A binder for this site on B-115, an uncharacterized helix-turn-helix transcriptional regulator from Sulfolobus spindle-shape virus 1, has to cover exposed leucine, alanine and tyrosine side chains while accommodating the arginines and lysine around them. Burying nonpolar surface is generally favorable, but stripping water from a nearby charge or backbone group is costly unless the binder supplies a new partner.

Target sequence: MTEYNANSIRAKILRRKILQLIAENYVLSASLISHTLLLSYATVLRHLRILNDEGYIELYKQGRTLYAKIRDNAKQIQILNSELEGFKNVSGKPILTKDETPKEFGKKDSLTQRG

Starting minibinder, 70 residues long: NIVDSFVDALVKNDGSDEVLEGFQYILDNYGDQISLDDLELALAAAEAYEESPIARKVIASLRRLIKAKQ

Predicted structure:
């Protein structure tokens, strides 16, 4: 039980770290993530598949190289979630409720800071 | 686990036929004992080498096994 919960928490923290690394660089290869974080390729691939399934990244291959690219709105959501996680540890409740991403009226949104 | 070893060996050896053939043997004999999550991981890794005939055989086997577990 406790070991199982600790592994789940560790996996979530690692996935957040991977996502943040991708967001800082927009796109990274799975191999580069593996080398940078000192994780086996299989471990990285497992986390990338989860991030892809959750909609935070896009996976695509070019030749034999697998790339993970941040999705633009997921980058904004990830930043907010990281801030909420930090405040949750202090207060026990998130300061922002569920994803407060503004709903924009389809105005052009090319270089937006709002998300 | 055997799938993690396959994935790491496949990437390290750039899709070598020997690694793929070894894994095909494992799928033929023990594939029904491999979890759905592991089968899907193996498929994701093998798809990077889909130009190889042995890789396409491995991919086809993985897809059959995955479908059987869903």
């Amino acid at each position: 039980m406790t070991e199982y919960n600790a592994n789940s928490i560790r996996a979530k923290i690692l996935r957040r770290k991977i996502l943040q690394l991708i967001a800082e660089n927009y796109v990274l290869s799975a191999s580069l993530i593996s080398h940078t974080l000192l994780l086996s390729y299989a471990t990285v691939l497992r986390h990338l598949r989860i991030l892809n399934d959750e909609g935070y990244i896009e996976l695509y291959k070019q030749g034999r190289t697998l790339y993970a690219k941040i999705r633009d709105n997921a980058k904004q959501i990830q930043i907010l979630n990281s801030e909420l996680e930090g405040f949750k540890n202090v207060s026990g409740k998130p300061i922002l409720t569920k994803d407060e991403t503004p709903k924009e009226f389809g105005k052009k949104d090319s270089l937006t800071q709002r998300g | 686990n055997i799938v993690d070893s396959f994935v790491d060996a496949l990437v390290k050896n750039d899709g070598s036929d020997e690694v793929l053939e070894g894994f095909q043997y494992i799928l033929d004999n023990y594939g029904d004992q491999i979890s759905l999550d592991d089968l899907e991981l193996a498929l994701a890794a093998a798809e990077a080498y889909e130009e190889s005939p042995i890789a396409r055989k491995v991919i086809a086997s993985l897809r059959r096994l995955i479908k059987a577990k869903q």

All structures and changes in binding described here were computed, and none was measured.

In the starting model, the binder's first helix lay against target Tyr41, Ala42 and Arg46, and its third helix met target Leu45, Arg46, Arg49, Lys61 and Arg64. Acidic residues in the binder's loops also reached Arg64. Each variant was built on, and compared with, the best design up to that point, called the working design.

With A44F, predicted affinity was higher. Ala44, in the binder's third helix, had only grazed target Leu45 and Arg49, whereas phenylalanine rested against both and extended to target Leu66. The longer side chain probably covered surface that a methyl group could not reach. A44F was carried into the working design.

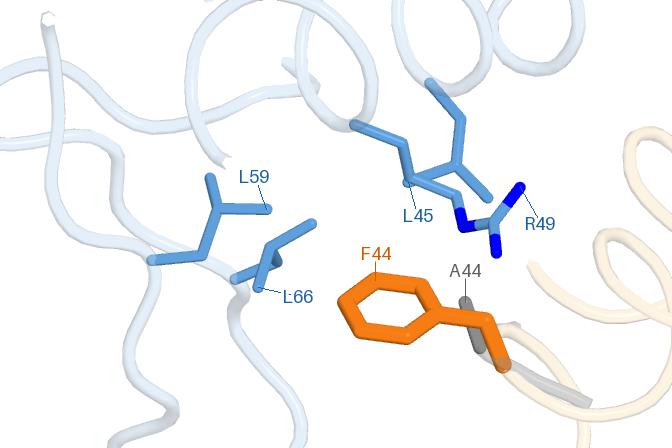
A44F beside target Leu45, Arg49, Leu59 and Leu66, with the old side chain in gray, the new one in orange and target residues in blue. Here and below, any dashes link polar atoms that lie close in one sampled model; the text follows the consensus of the predictions, so the two can differ.

D4Q made predicted affinity much lower and was dropped. In the binder's first helix, Asp4 had sat against target Ala42 and formed a salt bridge with target Arg46. The variant could not be placed reliably on the target. Glutamine is longer and uncharged, so loss of the ion pair is a plausible cause.

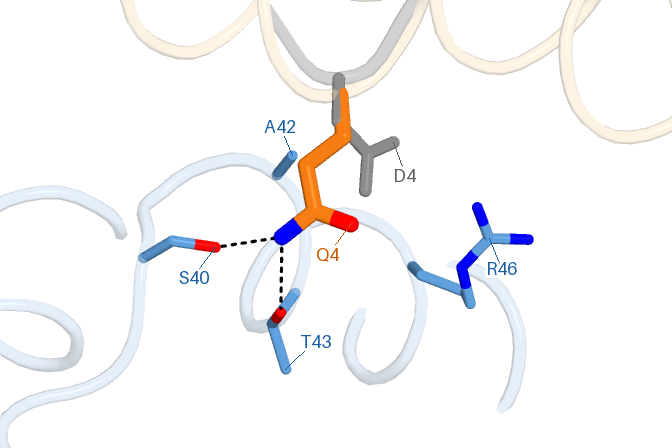
D4Q with target Ser40, Ala42, Thr43 and Arg46.

For L41S/Y49D, predicted affinity was far lower, and the working design stood. On the binder's third helix, Leu41 had lain against target Leu45 and Arg46, and Tyr49 against target Arg64. No dependable arrangement emerged for the variant. Both substitutions exchanged a sizeable packing surface for a short polar group, and their effects could not be separated.

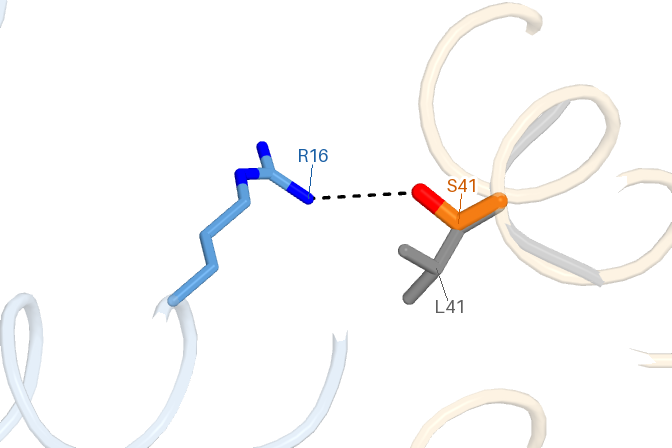
L41S with target Arg16, shown with the old binder superimposed on the new.

D14K left predicted affinity essentially unchanged and was not adopted. Binder Asp14, in a loop, had engaged target Arg64 through packing, a salt bridge and a backbone hydrogen bond. Lysine retained only the backbone bond. That a charge reversal was tolerated suggests this particular salt bridge contributed little.

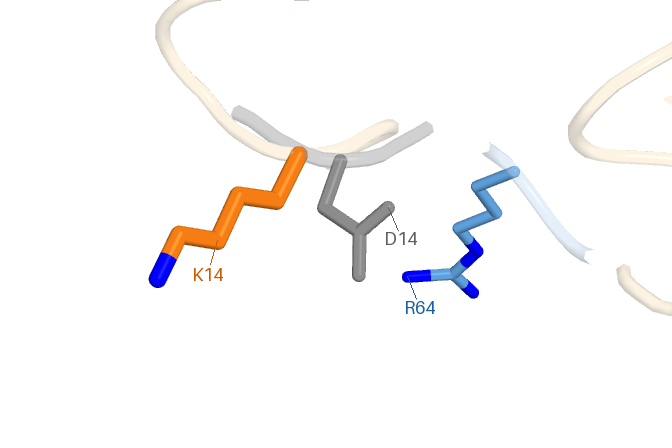
D14K with target Arg64.

The pair D8N/A48G gave lower predicted affinity and was set aside. In the binder's first helix, Asn8 hydrogen-bonded to the backbone of target Tyr41 and Ala42, just as aspartate had. In the third helix, Gly48 brushed target Lys61 and Arg64 much as alanine had. Elsewhere, binder Glu51 lost its salt bridge to Arg64. Contacts at the substituted positions did not explain the decline. Glycine may have loosened the helix, but this variant did not isolate it.

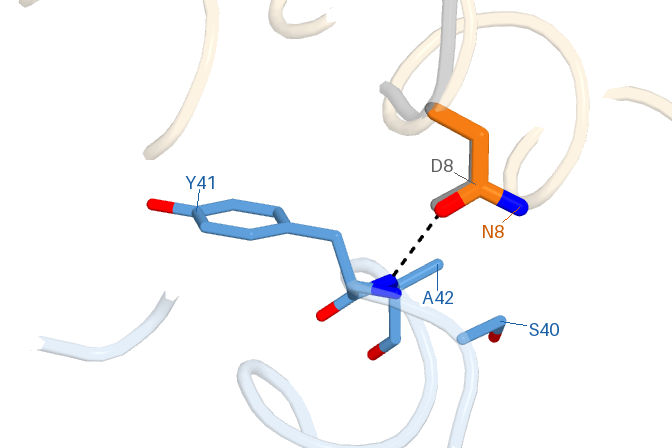
D8N with target Ser40, Tyr41 and Ala42.

Predicted affinity was much lower with D8W, which was discarded. Binder Asp8 had hydrogen-bonded to the main chain of target Tyr41 and Ala42, and with tryptophan the binder's position became uncertain. A short side chain ending in oxygen can accept hydrogen bonds from backbone amides near the start of a helix. A bulky indole cannot play that part and probably did not fit.

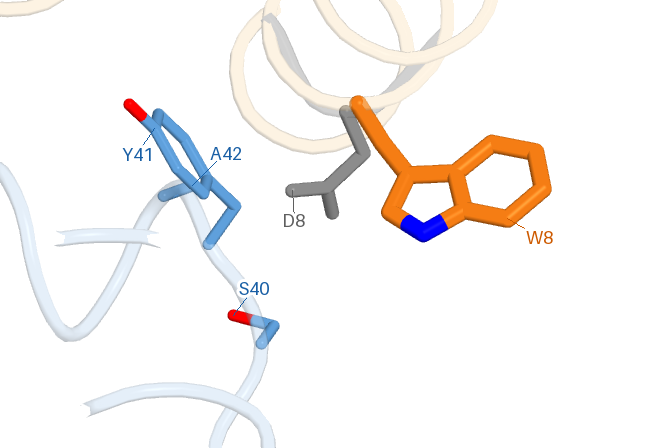
D8W with target Ser40, Tyr41 and Ala42.

E51W brought far lower predicted affinity, so the glutamate stayed. This binder loop residue had formed a salt bridge with target Arg64, and the variant yielded no trustworthy model of the complex. Tryptophan both removed a charge and put a large ring in the loop, so the loss need not have come from the salt bridge alone.

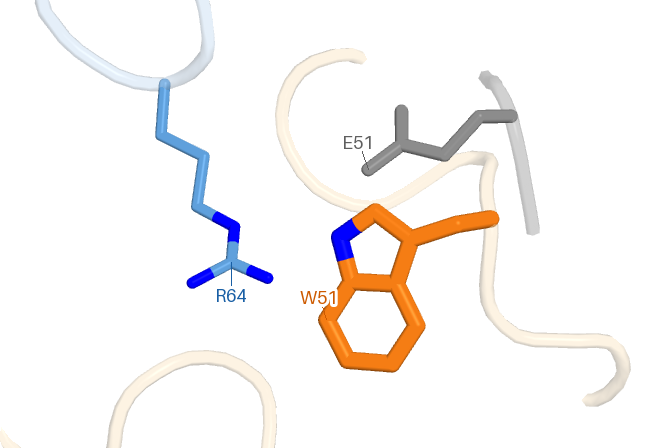
E51W with target Arg64.

After F44Q, predicted affinity was about the same. Binder Phe44 had contacted target Leu45, Arg49 and Leu66, while glutamine lay against Leu45 and hydrogen-bonded to Arg49. Binder Glu50 gained a salt bridge to target Lys61, and binder Glu51 lost its own to target Arg64. Position 44 apparently needed reach more than aromaticity, with polar contacts perhaps compensating for reduced packing. The working design kept Phe44.

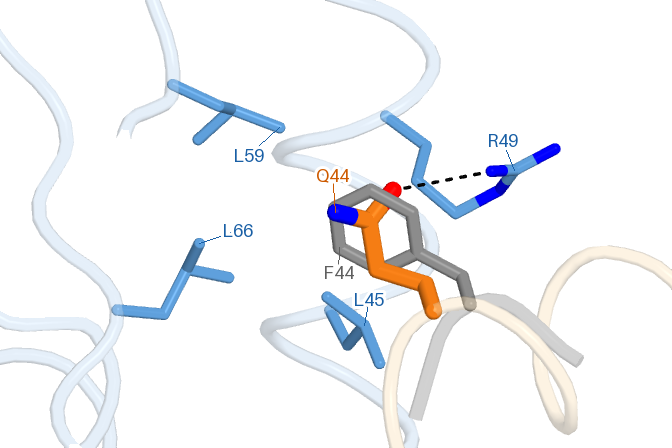
F44Q with target Leu45, Arg49, Leu59 and Leu66.

D8N/L10F had much lower predicted affinity and was not kept. Binder Asp8 had bonded to the target backbone, while Leu10, also in the first helix, had made no consistent contact with the target. The variant's interface was too uncertain to interpret. Since asparagine had preserved those backbone bonds before, one possibility is that phenylalanine disturbed the binder's own packing, although L10F was not tested alone.

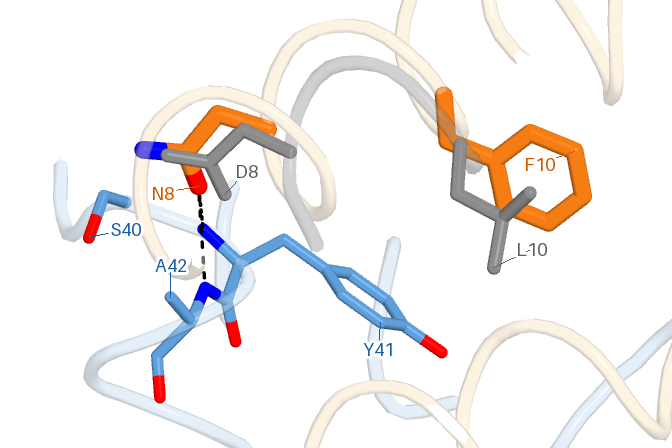
D8N/L10F with target Ser40, Tyr41 and Ala42.

With D14R/A48W, predicted affinity was lower, and neither substitution was retained. Binder Arg14 kept only the backbone hydrogen bond to target Arg64. Where binder Ala48 had hardly reached the target, tryptophan spread over target Leu59, Tyr60, Lys61 and Leu66 and made a backbone hydrogen bond to Lys61. Binder Asn1 and Asp4 also picked up target Tyr4. However, binder Val7, Phe44 and Tyr49 lost their packing against target Tyr41, Leu66 and Arg64, respectively. The new contacts may have come at the expense of more useful ones.

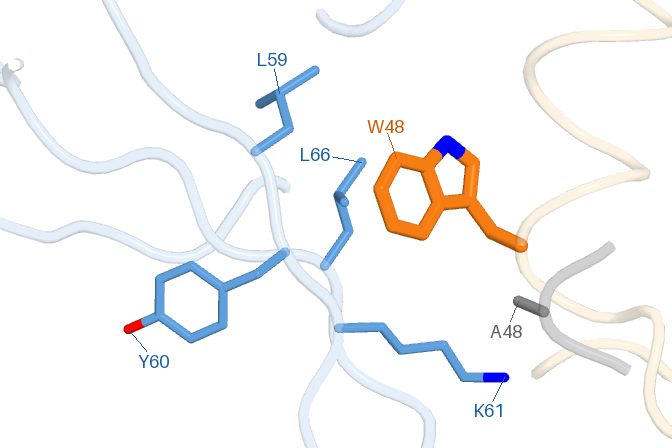
A48W with target Leu59, Tyr60, Lys61 and Leu66.

Predicted affinity for V7Y/L41Y was far lower, leaving the working design as it was. Binder Val7, in the first helix, had fitted against target Tyr41 and Ala42, and binder Leu41 against target Leu45 and Arg46. The variant had no well-defined placement. Tyrosine is considerably larger than either aliphatic residue, so crowding at one or both positions is a reasonable inference.

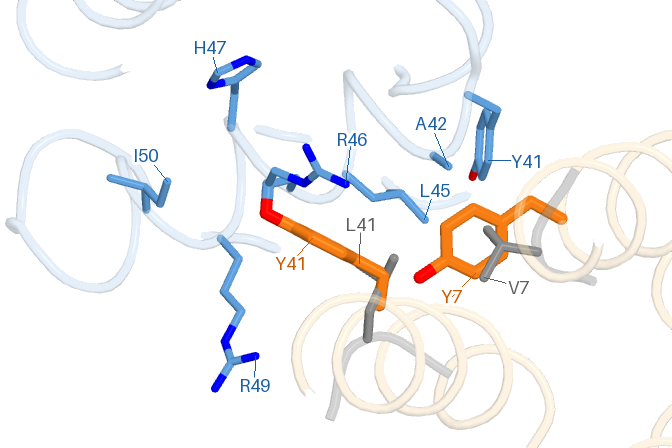
V7Y/L41Y with target Tyr41, Ala42, Leu45, Arg46, His47, Arg49 and Ile50.

E40T/L41Y resulted in much lower predicted affinity and was rejected. In the working design's third helix, Glu40 had only skimmed target Arg49, while Leu41 had rested on target Leu45 and Arg46. The variant was modelled in a different pose. Its Thr40 hydrogen-bonded to the backbone of target Leu38 and touched target Leu39, and its Tyr41 lay against target Arg10, Ile13 and Leu14, bonding to the Arg10 backbone. The move suggests that the original interface could not accommodate the pair.

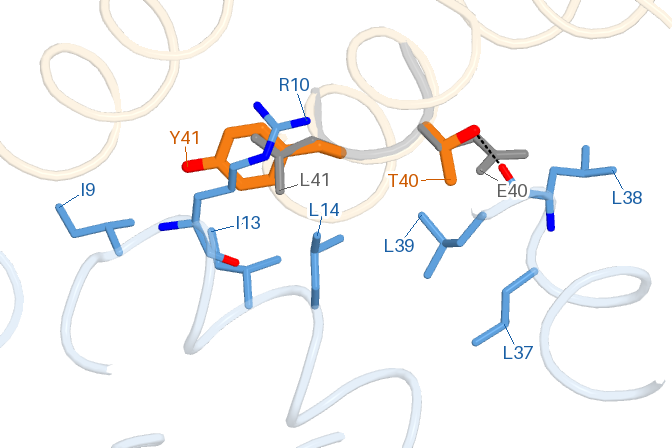
E40T/L41Y with target Ile9, Arg10, Ile13, Leu14, Leu37, Leu38 and Leu39, shown with the old binder superimposed on the new.

Y49Q sharply lowered predicted affinity, and tyrosine was retained. Binder Tyr49 had leaned on target Arg64, but the glutamine variant could not be positioned with confidence. An aromatic ring offers arginine a broad, electron-rich face, which a small amide probably could not replace.

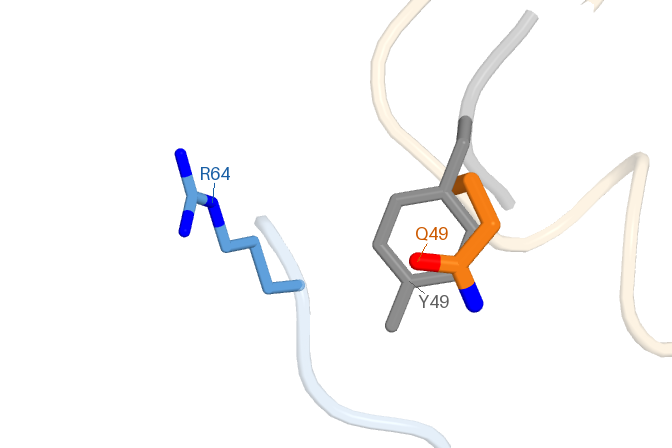
Y49Q with target Arg64.

For D8N/S52E, predicted affinity was higher, and both substitutions entered the working design. Binder Asn8 maintained the hydrogen bonds to the backbone of target Tyr41 and Ala42. Binder Ser52, in a loop, had lacked a stable partner on the target, whereas glutamate formed a salt bridge with target Arg64. That ion pair was the visible difference, but the gain could not be assigned to either substitution alone.

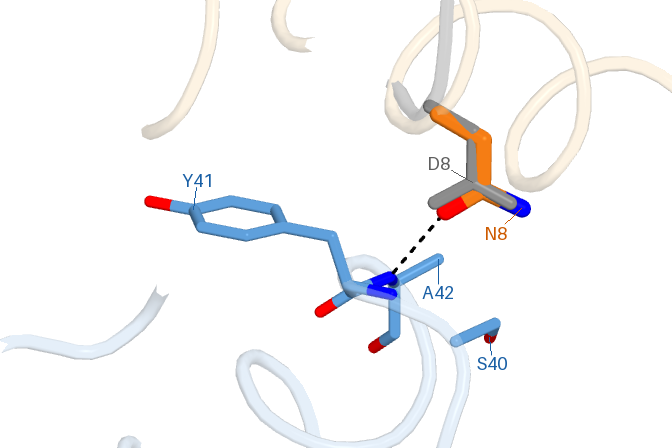
D8N with target Ser40, Tyr41 and Ala42.

V11H gave slightly higher predicted affinity and was carried forward. Like valine, the histidine in the binder's first helix sat against target Tyr41, and it added a hydrogen bond to target Ser31. Its ring can both pack and hydrogen-bond, which may suit this partly polar spot. Elsewhere, binder Phe44 lost a contact that it had been making with target Lys61.

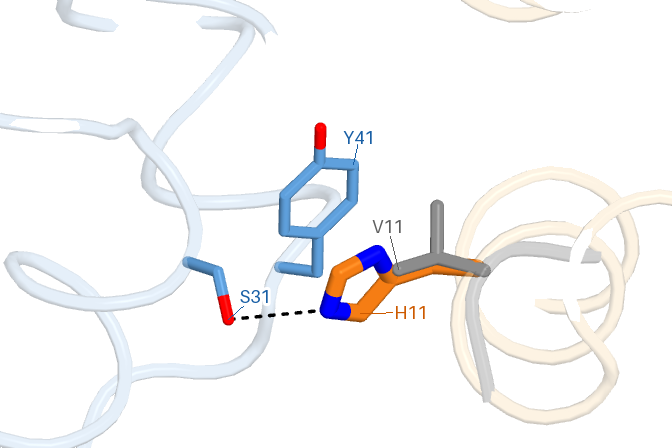
V11H with target Ser31 and Tyr41.

With A48G, predicted affinity was probably lower, so alanine stayed. Binder Ala48 had made glancing contact with target Lys61, Gly63 and Arg64. Glycine still brushed Lys61 and Arg64, and binder Phe44 regained its packing against Lys61. These small shifts explained little, and any penalty may have reflected glycine's poor helix propensity.

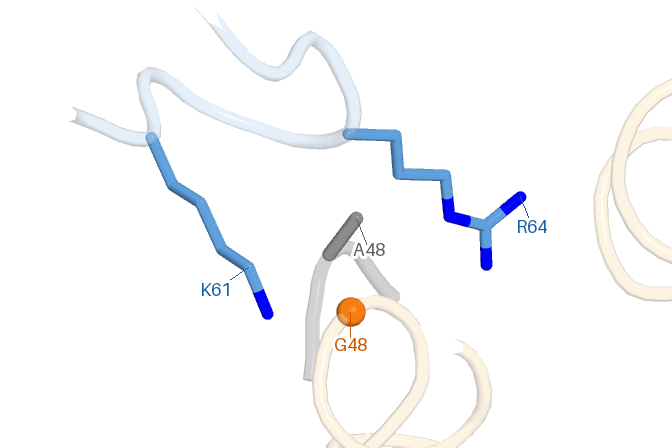
A48G with target Lys61 and Arg64.

L41D led to far lower predicted affinity and was discarded. Binder Leu41 had packed against target Leu45 and Arg46, whereas aspartate formed a salt bridge with target Arg49. Binder Asn8 gained packing against target Ala42 and binder Glu47 paired with target Lys61, while binder Asp38 lost its salt bridge to Arg46. Even on this basic surface, new ion pairs apparently could not make up for the leucine's nonpolar contact.

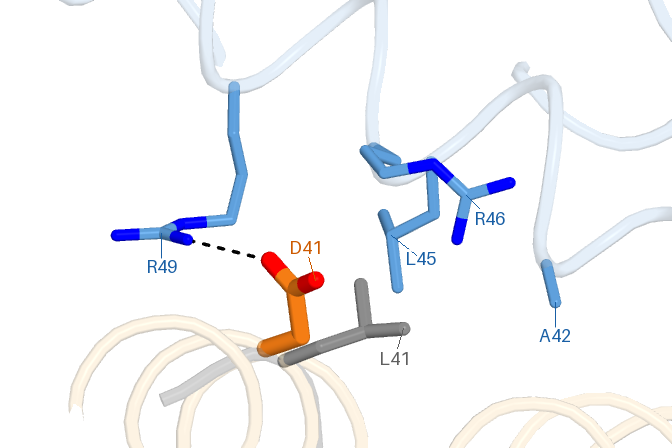
L41D with target Ala42, Leu45, Arg46 and Arg49.

Predicted affinity barely moved with V7I/N8D, and the working design was unchanged. Binder Ile7 covered target Tyr41 and Ala42 as valine had, and binder Asp8 bonded to their backbone as asparagine had. Binder Leu41 and Phe44 gained packing against target Arg49 and Lys61, respectively, while binder Glu51 lost its salt bridge to target Arg64. Both conservative substitutions seemed to preserve the local chemistry.

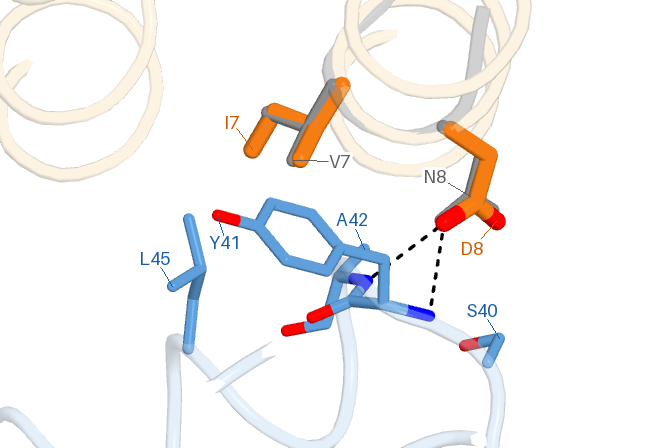
V7I/N8D with target Ser40, Tyr41, Ala42 and Leu45.

E40K/E52S left predicted affinity roughly level and was not adopted. Binder Glu40, which in this working design formed a salt bridge with target Arg49, became a lysine that scarcely reached it. Binder Ser52 gave up the glutamate's salt bridge to target Arg64, while binder Asp14 gained packing against that arginine. These ion pairs therefore looked dispensable, which cautions against crediting Glu52 alone for the gain from D8N/S52E.

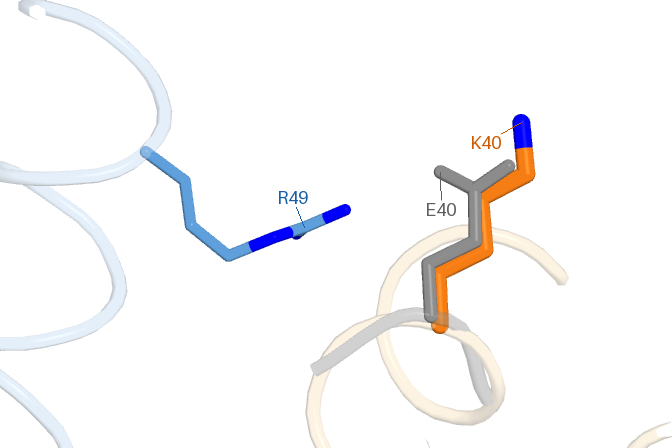
E40K with target Arg49.

The best design overall carried D8N/V11H/A44F/S52E. Its predicted affinity was much higher than that of the starting design, and its interface was modelled with confidence.

Final sequence: NIVDSFVNALHKNDGSDEVLEGFQYILDNYGDQISLDDLELALFAAEAYEEEPIARKVIASLRRLIKAKQ

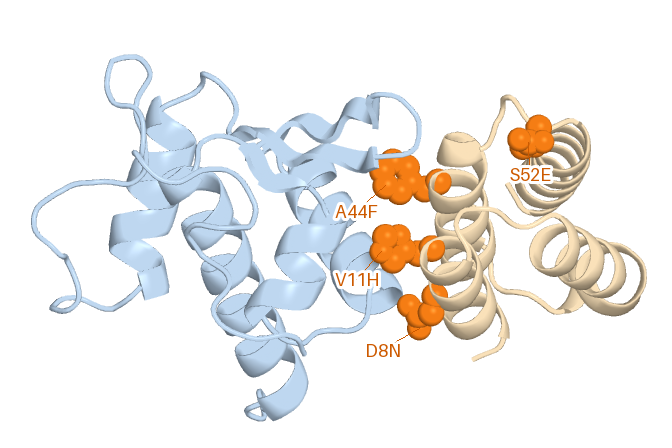
The whole final complex, with the target in pale blue, the binder in pale orange and the side chains of D8N/V11H/A44F/S52E as orange spheres.

Taken together, the predictions favor a binder whose third helix fits closely over target Leu45. They favor leucine at binder position 41, where every variant containing serine, aspartate or tyrosine fared much worse, although only aspartate was tested alone. At binder position 44 they favor a side chain with more reach than alanine, with phenylalanine and glutamine about equal. Alanine is preferred at binder position 48, where variants containing glycine or tryptophan tended to fall behind.

On the binder's first helix, the predictions favor Asp4 opposite target Arg46, valine or isoleucine at position 7, and asparagine or aspartate at position 8 to meet the backbone of target Tyr41 and Ala42. Binder His11 adds a little, probably by reaching target Ser31. Around target Arg64, they favor keeping the binder's aromatic Tyr49 and its Glu51, while the acidic side chains at binder positions 14, 40 and 52 appear replaceable. They argue against large aromatic residues at binder positions 7, 8, 41 and 51, and against giving up close nonpolar packing at position 41 for another charge.